# Mutations in a nanobody designed against a DUF3846 domain-containing protein

Target sequence: MDSWTNGAEGPLKTSAPRKQRGATMADRVSVSISIGGRLPAELLDELVEKANAQNLSTEWDGEPFTTTDLPDGEPLVLQGHEIANGKIDEIEDFCCTNDLPFWRWSGGAPGSFPAEIVLWKGEGERRAFTADENGQPVLTSDEAKEITSLDDLREHFATGAYLPPPFMIVPPTTG

Starting nanobody: QVQLQESGGGLVQPGGSLRLSCAASGTSSFGYLAGWYRQAPGKERELVASINSAGSTNYAESVEGRFTISRDNVKNTLYLQMNSLKPEDTAMYYCRDLFRNSWGQGTQVTVSS

The predicted pose of the binder on its target:
Amino acid sequence: MDSWTNGAEGPLKTSAPRKQRGATMADRVSVSISIGGRLPAELLDELVEKANAQNLSTEWDGEPFTTTDLPDGEPLVLQGHEIANGKIDEIEDFCCTNDLPFWRWSGGAPGSFPAEIVLWKGEGERRAFTADENGQPVLTSDEAKEITSLDDLREHFATGAYLPPPFMIVPPTTG
Amino acid sequence: QVQLQESGGGLVQPGGSLRLSCAASGTSSFGYLAGWYRQAPGKERELVASINSAGSTNYAESVEGRFTISRDNVKNTLYLQMNSLKPEDTAMYYCRDLFRNSWGQGTQVTVSS
Repeated sequence: MDSWTNGAEGPLKTSAPRKQRGATMADRVSVSISIGGRLPAELLDELVEKANAQNLSTEWDGEPFTTTDLPDGEPLVLQGHEIANGKIDEIEDFCCTNDLPFWRWSGGAPGSFPAEIVLWKGEGERRAFTADENGQPVLTSDEAKEITSLDDLREHFATGAYLPPPFMIVPPTTG
Repeated sequence: QVQLQESGGGLVQPGGSLRLSCAASGTSSFGYLAGWYRQAPGKERELVASINSAGSTNYAESVEGRFTISRDNVKNTLYLQMNSLKPEDTAMYYCRDLFRNSWGQGTQVTVSS
């Protein structure tokens, strides 16, 4: 079996650092996560560390994320290319543990897995959607069988297009 | 590569209206989240409005109630309707595909009597 997915994964031809070749045969795809809500200031360094461990930045191909790269009045957006299987579980788990709603998209690997959205609104279960390469939720044929009204259809797309609230830092508690 | 081109800026009197347009090319559609930003001389660029693929919007407090963002998926175009314009709305306005982190070149809006 050819270990390349149509030659589309990160350029094997580059003389770049070992990160592009990886130690595994995982499909590598792009990821974007939008994080909202209120994070205690004392936990910001942990978020920065986890983002950098996954090679996520506030821009595609950006400099490493630092504590000075925080948004104002918007969700925090972290993005990266060549993420193994599109998985950033440590960041998503961090968000759930710290009550930070999020919306994450990962690109598809043809023949292996589709583009996907995973979101959490700050309560209940995470939700997953099949997505396109523009970050938009799609409706699968299996899901279409359960659509009984235009309102069902609208709710599907509205849920999958969830926009987290602005991200902000809560000042440290004074001792 | 996505290309974004703004249009519709100009000189307008206080209380007037303008409609900005942003045409996207090099892609079949804007990404999940798109928006308008503005930058006045000597100030930081700021979010004016954003809209997601389901039509959900977010507005800066300073423009809420006066500005309306919309998107037309057939024309692959993002719009900003600006009503009740004030001198403090004077700025270069930029279209952004937030999903792709792509920016347009900007269109100048000047509100002056």

The site on the DUF3846 domain-containing protein combined strand residues (Gln79, Trp103, Trp105), a helix bearing Ala161, and loops including Thr58–Trp60, Gly73–Pro75, Glu133–Pro137 and Tyr162–Pro166. Residues are numbered sequentially along each chain, not by an antibody scheme. Nothing was tested experimentally: all structures and effects on binding are model predictions. Each trial mutated the nanobody that was the running best, initially the starting design, and was compared with it.

## Trial 1

Tyrosine 32 was changed to histidine, serine 50 to aspartate and serine 53 to asparagine. Tyr32, in CDR1, packed against target Trp103, Gly135 and Ala161, and hydrogen-bonded to the backbone of Ala161 and Tyr162. In CDR2, Ser50 grazed target Leu163 and Ser53 rested on Gln136.

The variant was predicted to bind worse. Both CDR2 positions kept their contacts, and binder Phe99 gained packing on target Glu133, but His32 lost Ala161 and Tyr162. Its shorter reach may have been responsible, though the mutations were not separated.

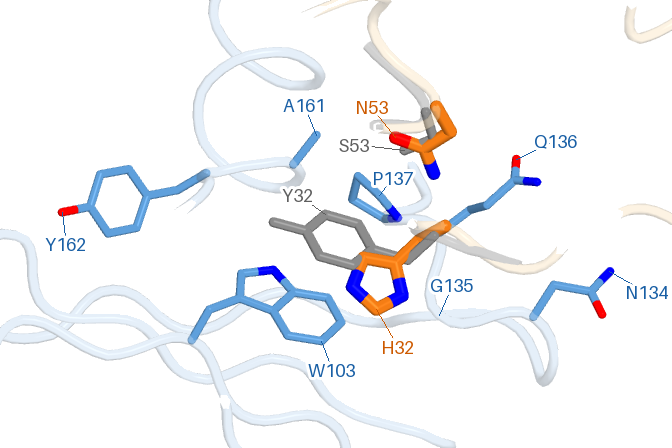
Tyrosine 32 to histidine and serine 53 to asparagine near target Trp103, Gln136 and Ala161, with old side chains gray, new ones orange and target residues blue. Throughout, dashed lines are the polar contacts of just the one model drawn; a bond that most other predictions lack is treated as absent in the text.

## Trial 2

This trial combined serine 29 to lysine, tyrosine 32 to phenylalanine and serine 53 to valine. Ser29, in CDR1, hydrogen-bonded to target Asn134 and Gln136; Tyr32 reached Trp103 and the Ala161–Tyr162 backbone, and Ser53 lay against Gln136.

Predicted binding was far worse. Val53 still packed on Gln136, but Lys29 only brushed Asn134, and Phe32 lacked the hydroxyl needed to bond to Ala161 and Tyr162. These polar losses plausibly added up.

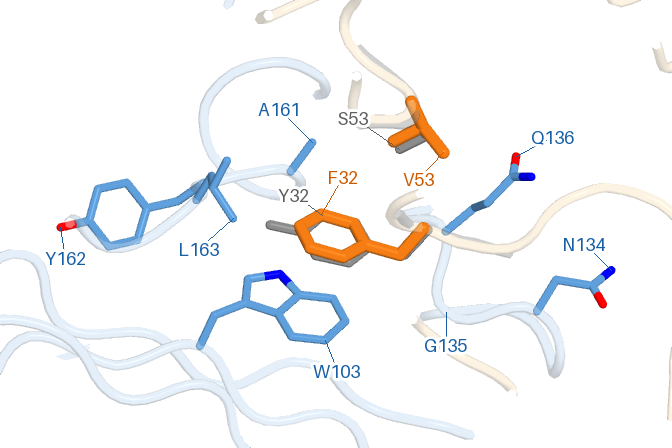
Tyrosine 32 to phenylalanine and serine 53 to valine, with target Trp103, Gln136 and Ala161.

## Trial 3

Alanine 34, a CDR1 residue with no stable target contact, was changed to valine. The variant was predicted to bind about as well and was not kept. Val34 also made no lasting contact, so its extra bulk apparently mattered little.

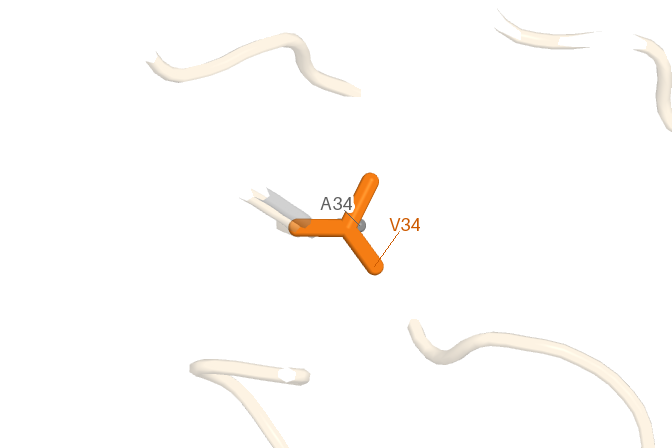
Alanine 34 to valine, with no target residue near enough to draw.

## Trial 4

Serine 53, which packed on target Gln136, was changed to glycine. The model predicted worse binding. Gly53 hardly reached Gln136; removing the side chain probably cost packing and may have loosened CDR2.

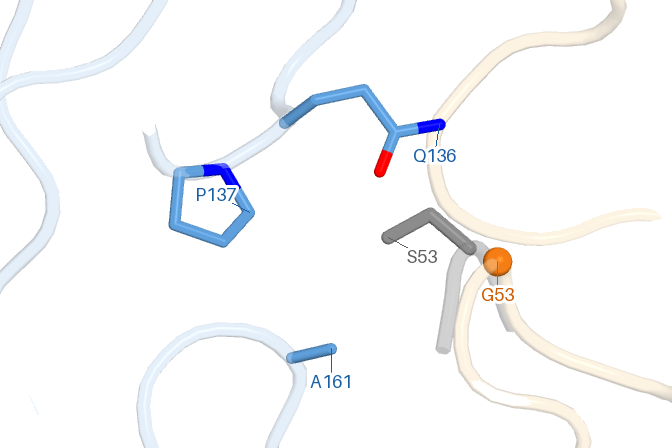
Serine 53 to glycine beside target Gln136, Pro137 and Ala161.

## Trial 5

Tyrosine 32 to phenylalanine was tried alone, removing the hydroxyl that bonded to the backbone of target Ala161 and Tyr162.

This variant was predicted to bind worse. The ring still packed on target Trp103 and Ala161, exchanged Gly135 for Tyr162 and Leu163, and kept its main-chain hydrogen bond to Asn134. Packing evidently did not replace the hydroxyl, which suits a position where target backbone groups need a polar partner.

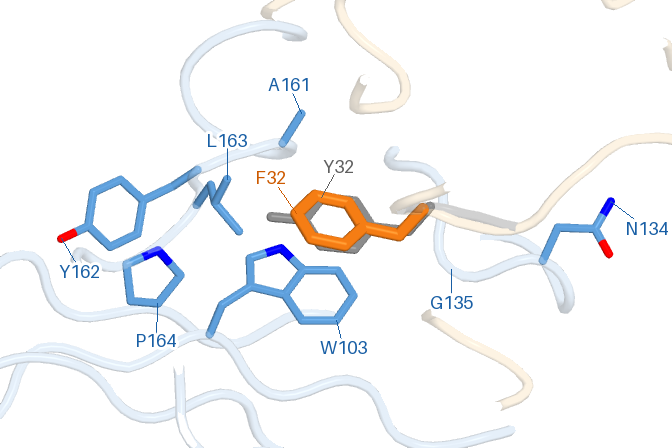
Tyrosine 32 to phenylalanine among target Trp103, Ala161, Tyr162 and Leu163.

## Trial 6

The mutations were serine 29 to glutamate, asparagine 52 to aspartate and phenylalanine 99 to tyrosine. Ser29 bonded to target Asn134 and Gln136, and Asn52, in CDR2, to the Ala161 backbone. Phe99, in CDR3, packed on target Trp105, Asn134 and Gly135, while its backbone bonded to Trp60 and Gln79.

The variant was predicted to bind far worse and could not be placed reliably. New negative charges facing an acidic target, or a hydroxyl crowding the ring's pocket, could each have contributed.

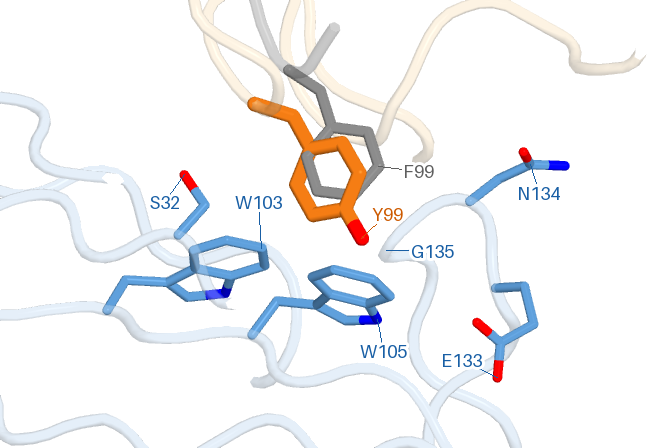
Phenylalanine 99 to tyrosine near target Trp103, Trp105 and Asn134.

## Trial 7

Serine 28, in CDR1 and only lightly touching target Asn134, was changed to asparagine. Predicted binding was essentially unchanged, and the mutation was not retained. Asn28 made the same glancing contact, suggesting a tolerant position at the rim.

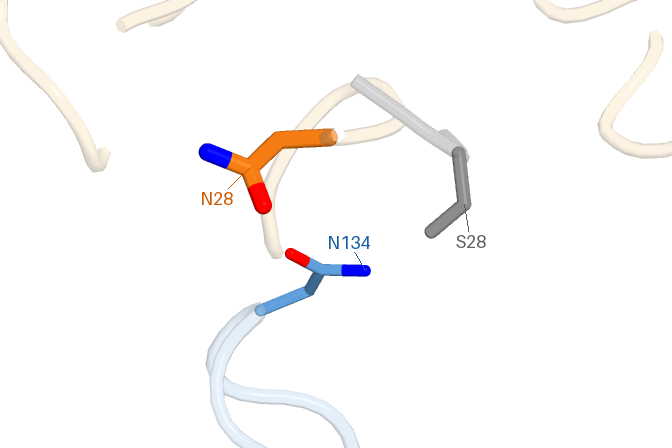
Serine 28 to asparagine beside target Asn134.

## Trial 8

Serine 29 was changed to threonine, phenylalanine 99 to tyrosine and asparagine 101 to histidine. Ser29 and Phe99 both engaged the target's Asn134 loop, while Asn101, in CDR3, skimmed target Thr58–Trp60 and Gln79.

Far worse binding was predicted, with no dependable pose. Tyr99 was shared with trial 6, making it a suspect, but all three side chains had grown and any might have fitted poorly.

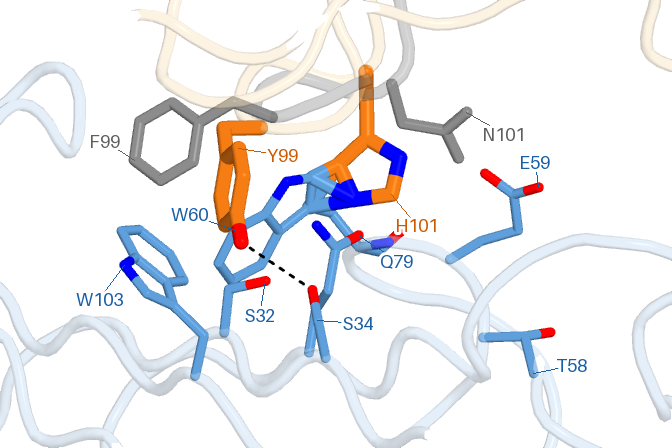
Phenylalanine 99 to tyrosine and asparagine 101 to histidine, with target Trp60, Gln79 and Trp103.

## Trial 9

This trial made phenylalanine 30 to leucine, arginine 100 to glutamate and asparagine 101 to threonine. Phe30, in CDR1, brushed target Asn134 and Gln136. Arg100 hydrogen-bonded to Asn134, and Asn101 lay loosely against target Thr58–Trp60 and Gln79.

The variant was predicted to bind far worse, and its position on the target was uncertain. Reversing the charge at position 100, near target Glu59, was one possible cause.

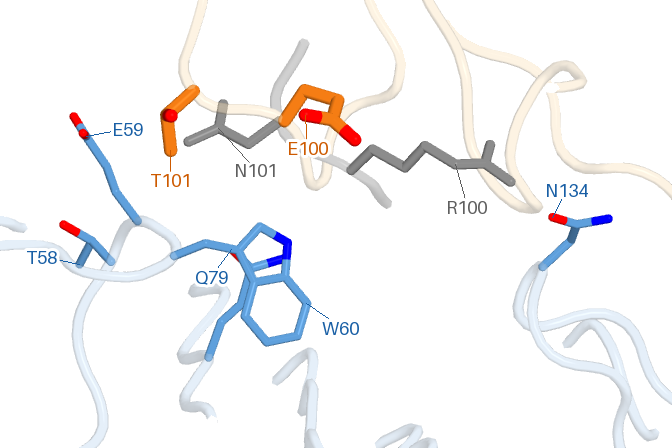
Asparagine 101 to threonine and arginine 100 to glutamate, laid onto the earlier design's pose beside target Glu59, Trp60 and Asn134.

## Trial 10

Tyrosine 32 was changed to glutamine, arginine 96 to histidine and phenylalanine 99 to tyrosine. The two rings packed against target Trp103 and Trp105, respectively, and Arg96, in CDR3, just reached target Glu74.

Binding was predicted to be far worse, and no trustworthy complex emerged. Altering both aromatic contacts together may have disrupted the center of the interface.

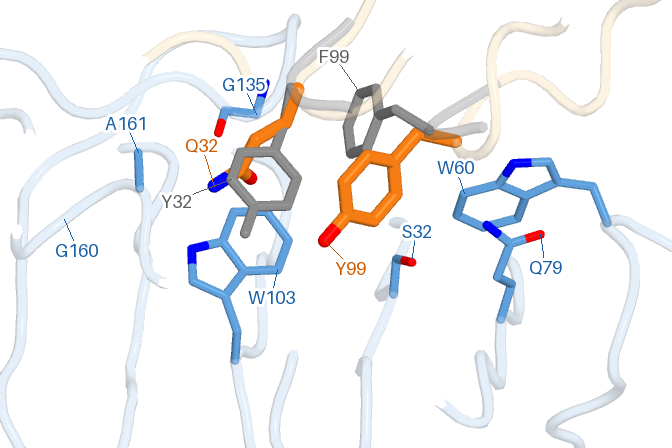
Phenylalanine 99 to tyrosine and tyrosine 32 to glutamine, laid onto the earlier design's pose near target Trp60, Trp103 and Ala161.

## Trial 11

Asparagine 52, hydrogen-bonded to the backbone of target Ala161, was changed to threonine.

The variant was predicted to bind better and became the running best. Thr52 gave up that bond and only lightly touched Ala161 and Leu163, while binder Tyr32 gained packing on target Tyr162. A compact side chain with a methyl group may have suited this nonpolar patch and let Tyr32 settle closer.

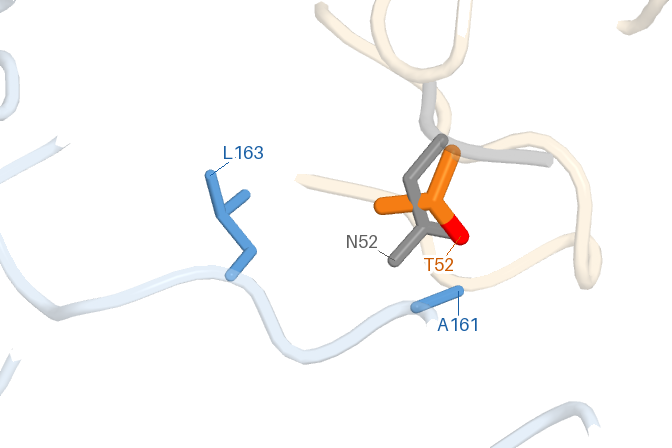
Asparagine 52 to threonine beside target Ala161 and Leu163.

## Trial 12

Phenylalanine 99 was changed to asparagine. In the running best, it packed on target Trp103, Trp105, Asn134 and Gly135, with backbone bonds to Trp60 and Gln79.

This single mutation was predicted to make binding far worse, leaving no reliable pose. A small polar amide presumably could not fill a tryptophan-lined pocket. Together with the tyrosine variants, this suggested a need for a nonpolar ring of close fit.

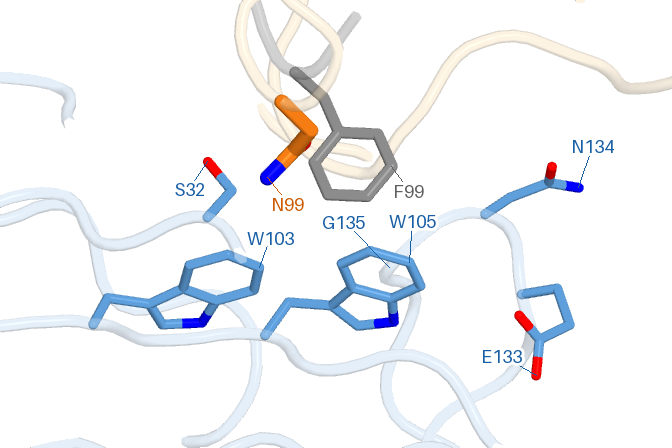
Phenylalanine 99 to asparagine among target Trp103, Trp105 and Gly135.

## Trial 13

Serine 53, resting on target Gln136, was changed to threonine. Predicted binding stayed about level, so the running best stood. Thr53 kept the packing and binder Thr52 gained some on target Leu163, but hydrogen bonds from binder Ser28 to Asn134 and Ser29 to Gln136 disappeared. Gains and losses may have cancelled.

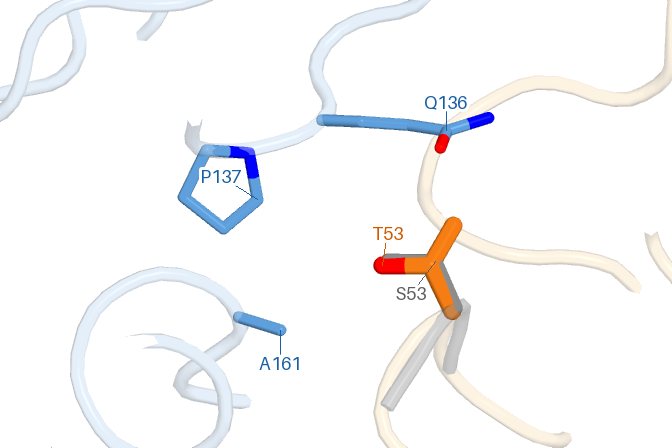
Serine 53 to threonine near target Gln136, Pro137 and Ala161.

## Trial 14

Asparagine 101, by now hydrogen-bonded to the backbone of target Thr58, was changed to leucine.

The variant was predicted to bind worse. Leu101 packed on target Gln79 instead, while binder Ser29 lost its bond to Gln136 and Tyr32 its packing on Tyr162. A bulky nonpolar group probably suited this largely polar edge poorly.

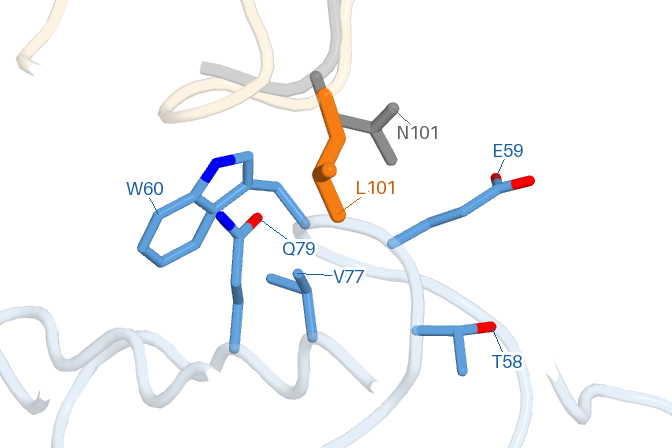
Asparagine 101 to leucine, with target Thr58, Glu59, Trp60 and Gln79.

## Trial 15

Leucine 33, in CDR1 and packed against target Leu163, was changed to phenylalanine.

Predicted binding became far worse. Phe33 still packed on Leu163, and only the bond from binder Ser29 to target Gln136 was lost, as had happened harmlessly in trial 13. The contacts did not explain so large a decline, though the ring may have been too bulky.

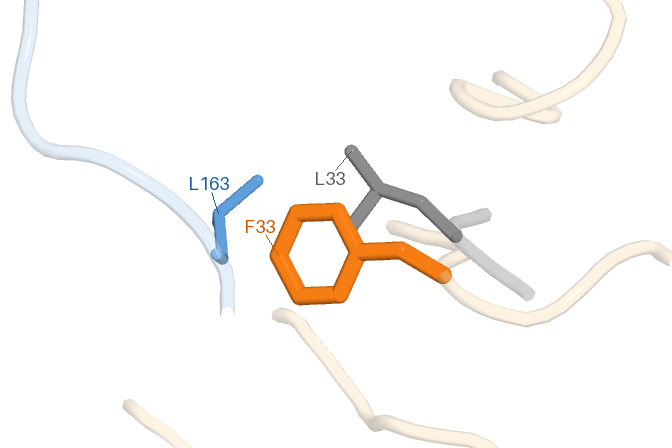
Leucine 33 to phenylalanine against target Leu163.

## Trial 16

Serine 53 was changed to threonine, arginine 100 to histidine and asparagine 101 to serine. Ser53 packed on target Gln136, Arg100 bonded to Asn134 and through its backbone to Trp60, and Asn101 bonded to the Thr58 backbone.

The variant was predicted to bind better, and all three mutations were carried forward. Thr53 added a hydrogen bond to Gln136, His100 kept the bond to Asn134 but not Trp60, and Ser101 traded its bond for packing on target Glu59 and Trp60. Binder Leu98 gained a backbone bond to target Gln79; the Thr52, Ser28 and Ser29 changes of trial 13 recurred. Since Thr53 alone had been neutral, the smaller CDR3 residues may have helped seat that loop, but neither was isolated.

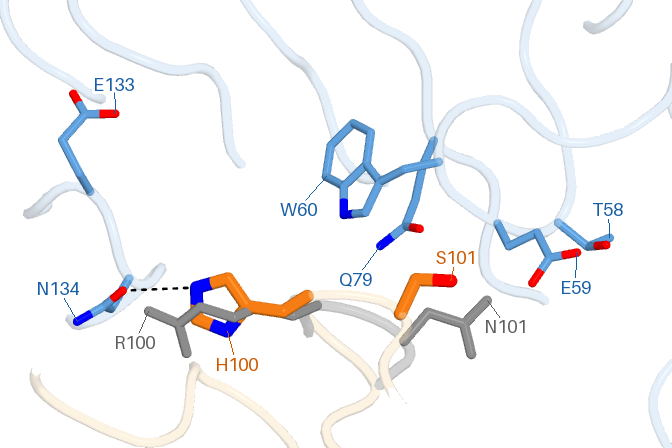
Asparagine 101 to serine and arginine 100 to histidine near target Glu59, Trp60 and Asn134.

## Trial 17

The mutations were alanine 34 to isoleucine, threonine 52 to asparagine and threonine 53 to serine. Ala34 had no persistent target contact, Thr52 packed on target Leu163, and Thr53 both packed on and bonded to Gln136.

Worse binding was predicted. Asn52 recovered its bond to the target's Ala161 backbone and Ser53 kept the bond to Gln136, but both lost their packing. This agreed with trial 11, although Ile34, still out of contact, could also have contributed.

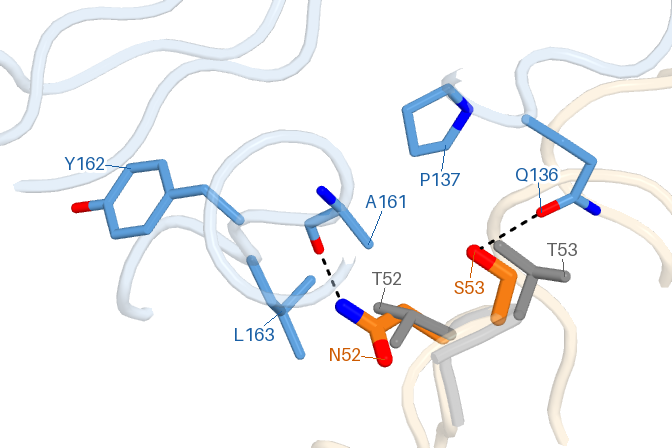
Threonine 53 to serine and threonine 52 to asparagine, with target Gln136, Ala161 and Leu163.

## Trial 18

Asparagine 58, a CDR2 residue hydrogen-bonded to the backbone of target Gly73, was changed to leucine.

The variant was predicted to bind better and became the running best. Leu58 packed on target Glu74 and Pro166. Covering the proline ring and the glutamate's aliphatic stem was probably worth more than a peripheral hydrogen bond competing with water.

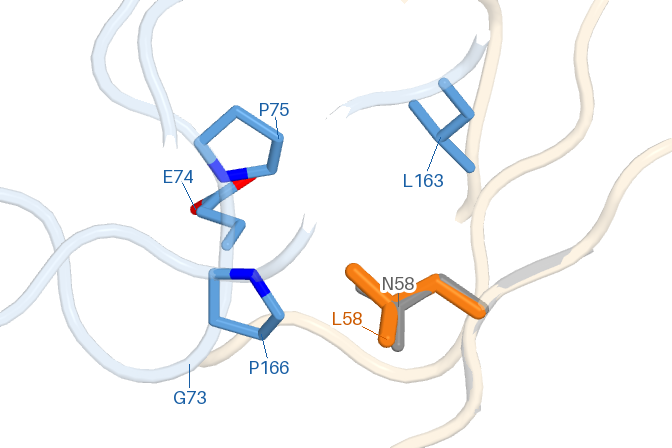
Asparagine 58 to leucine near target Gly73, Glu74 and Pro166.

## Final design and target preferences

Best design overall: QVQLQESGGGLVQPGGSLRLSCAASGTSSFGYLAGWYRQAPGKERELVASITTAGSTLYAESVEGRFTISRDNVKNTLYLQMNSLKPEDTAMYYCRDLFHSSWGQGTQVTVSS

This nanobody carried Thr52, Thr53, Leu58, His100 and Ser101. It was predicted to bind far better than the starting design, with a confidently modelled interface.

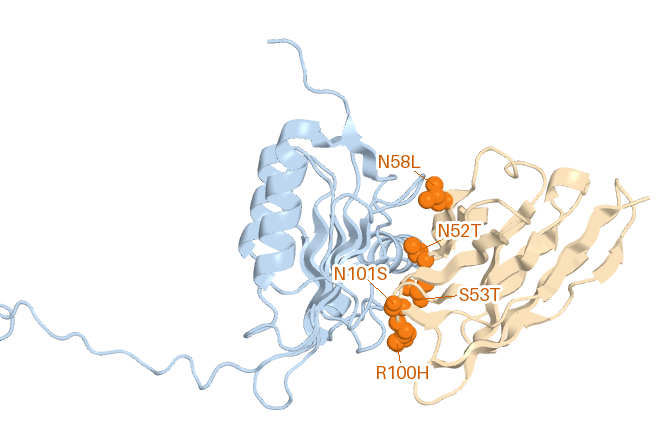
The final complex, with the target pale blue, the nanobody pale orange and side chains that differ from the start as orange spheres.

The predictions favored two aromatic anchors on the binder: Phe99 against target Trp103 and Trp105, and Tyr32 against Trp103, with its hydroxyl reaching the Tyr162 backbone. Around them, they favored modest nonpolar packing, from Leu33 and Thr52 on target Leu163 and from Leu58 on Glu74 and Pro166. Polar binder residues served the target's Asn134–Gln136 loop (Ser29, Thr53 and His100), and the small Ser101 fitted beside Glu59 and Trp60. Framework Tyr37 and Leu47 contacted target Glu74 but were never varied.

The predictions argued against removing the hydroxyl at binder position 32, and against phenylalanine at 33, glycine at 53, asparagine at 99 and leucine at 101. Tyrosine at 99 and added acidic residues were also disfavored, though only ever tried in combination. At positions 52 and 58, the model preferred a side chain able to pack over one that hydrogen-bonded to the target's backbone.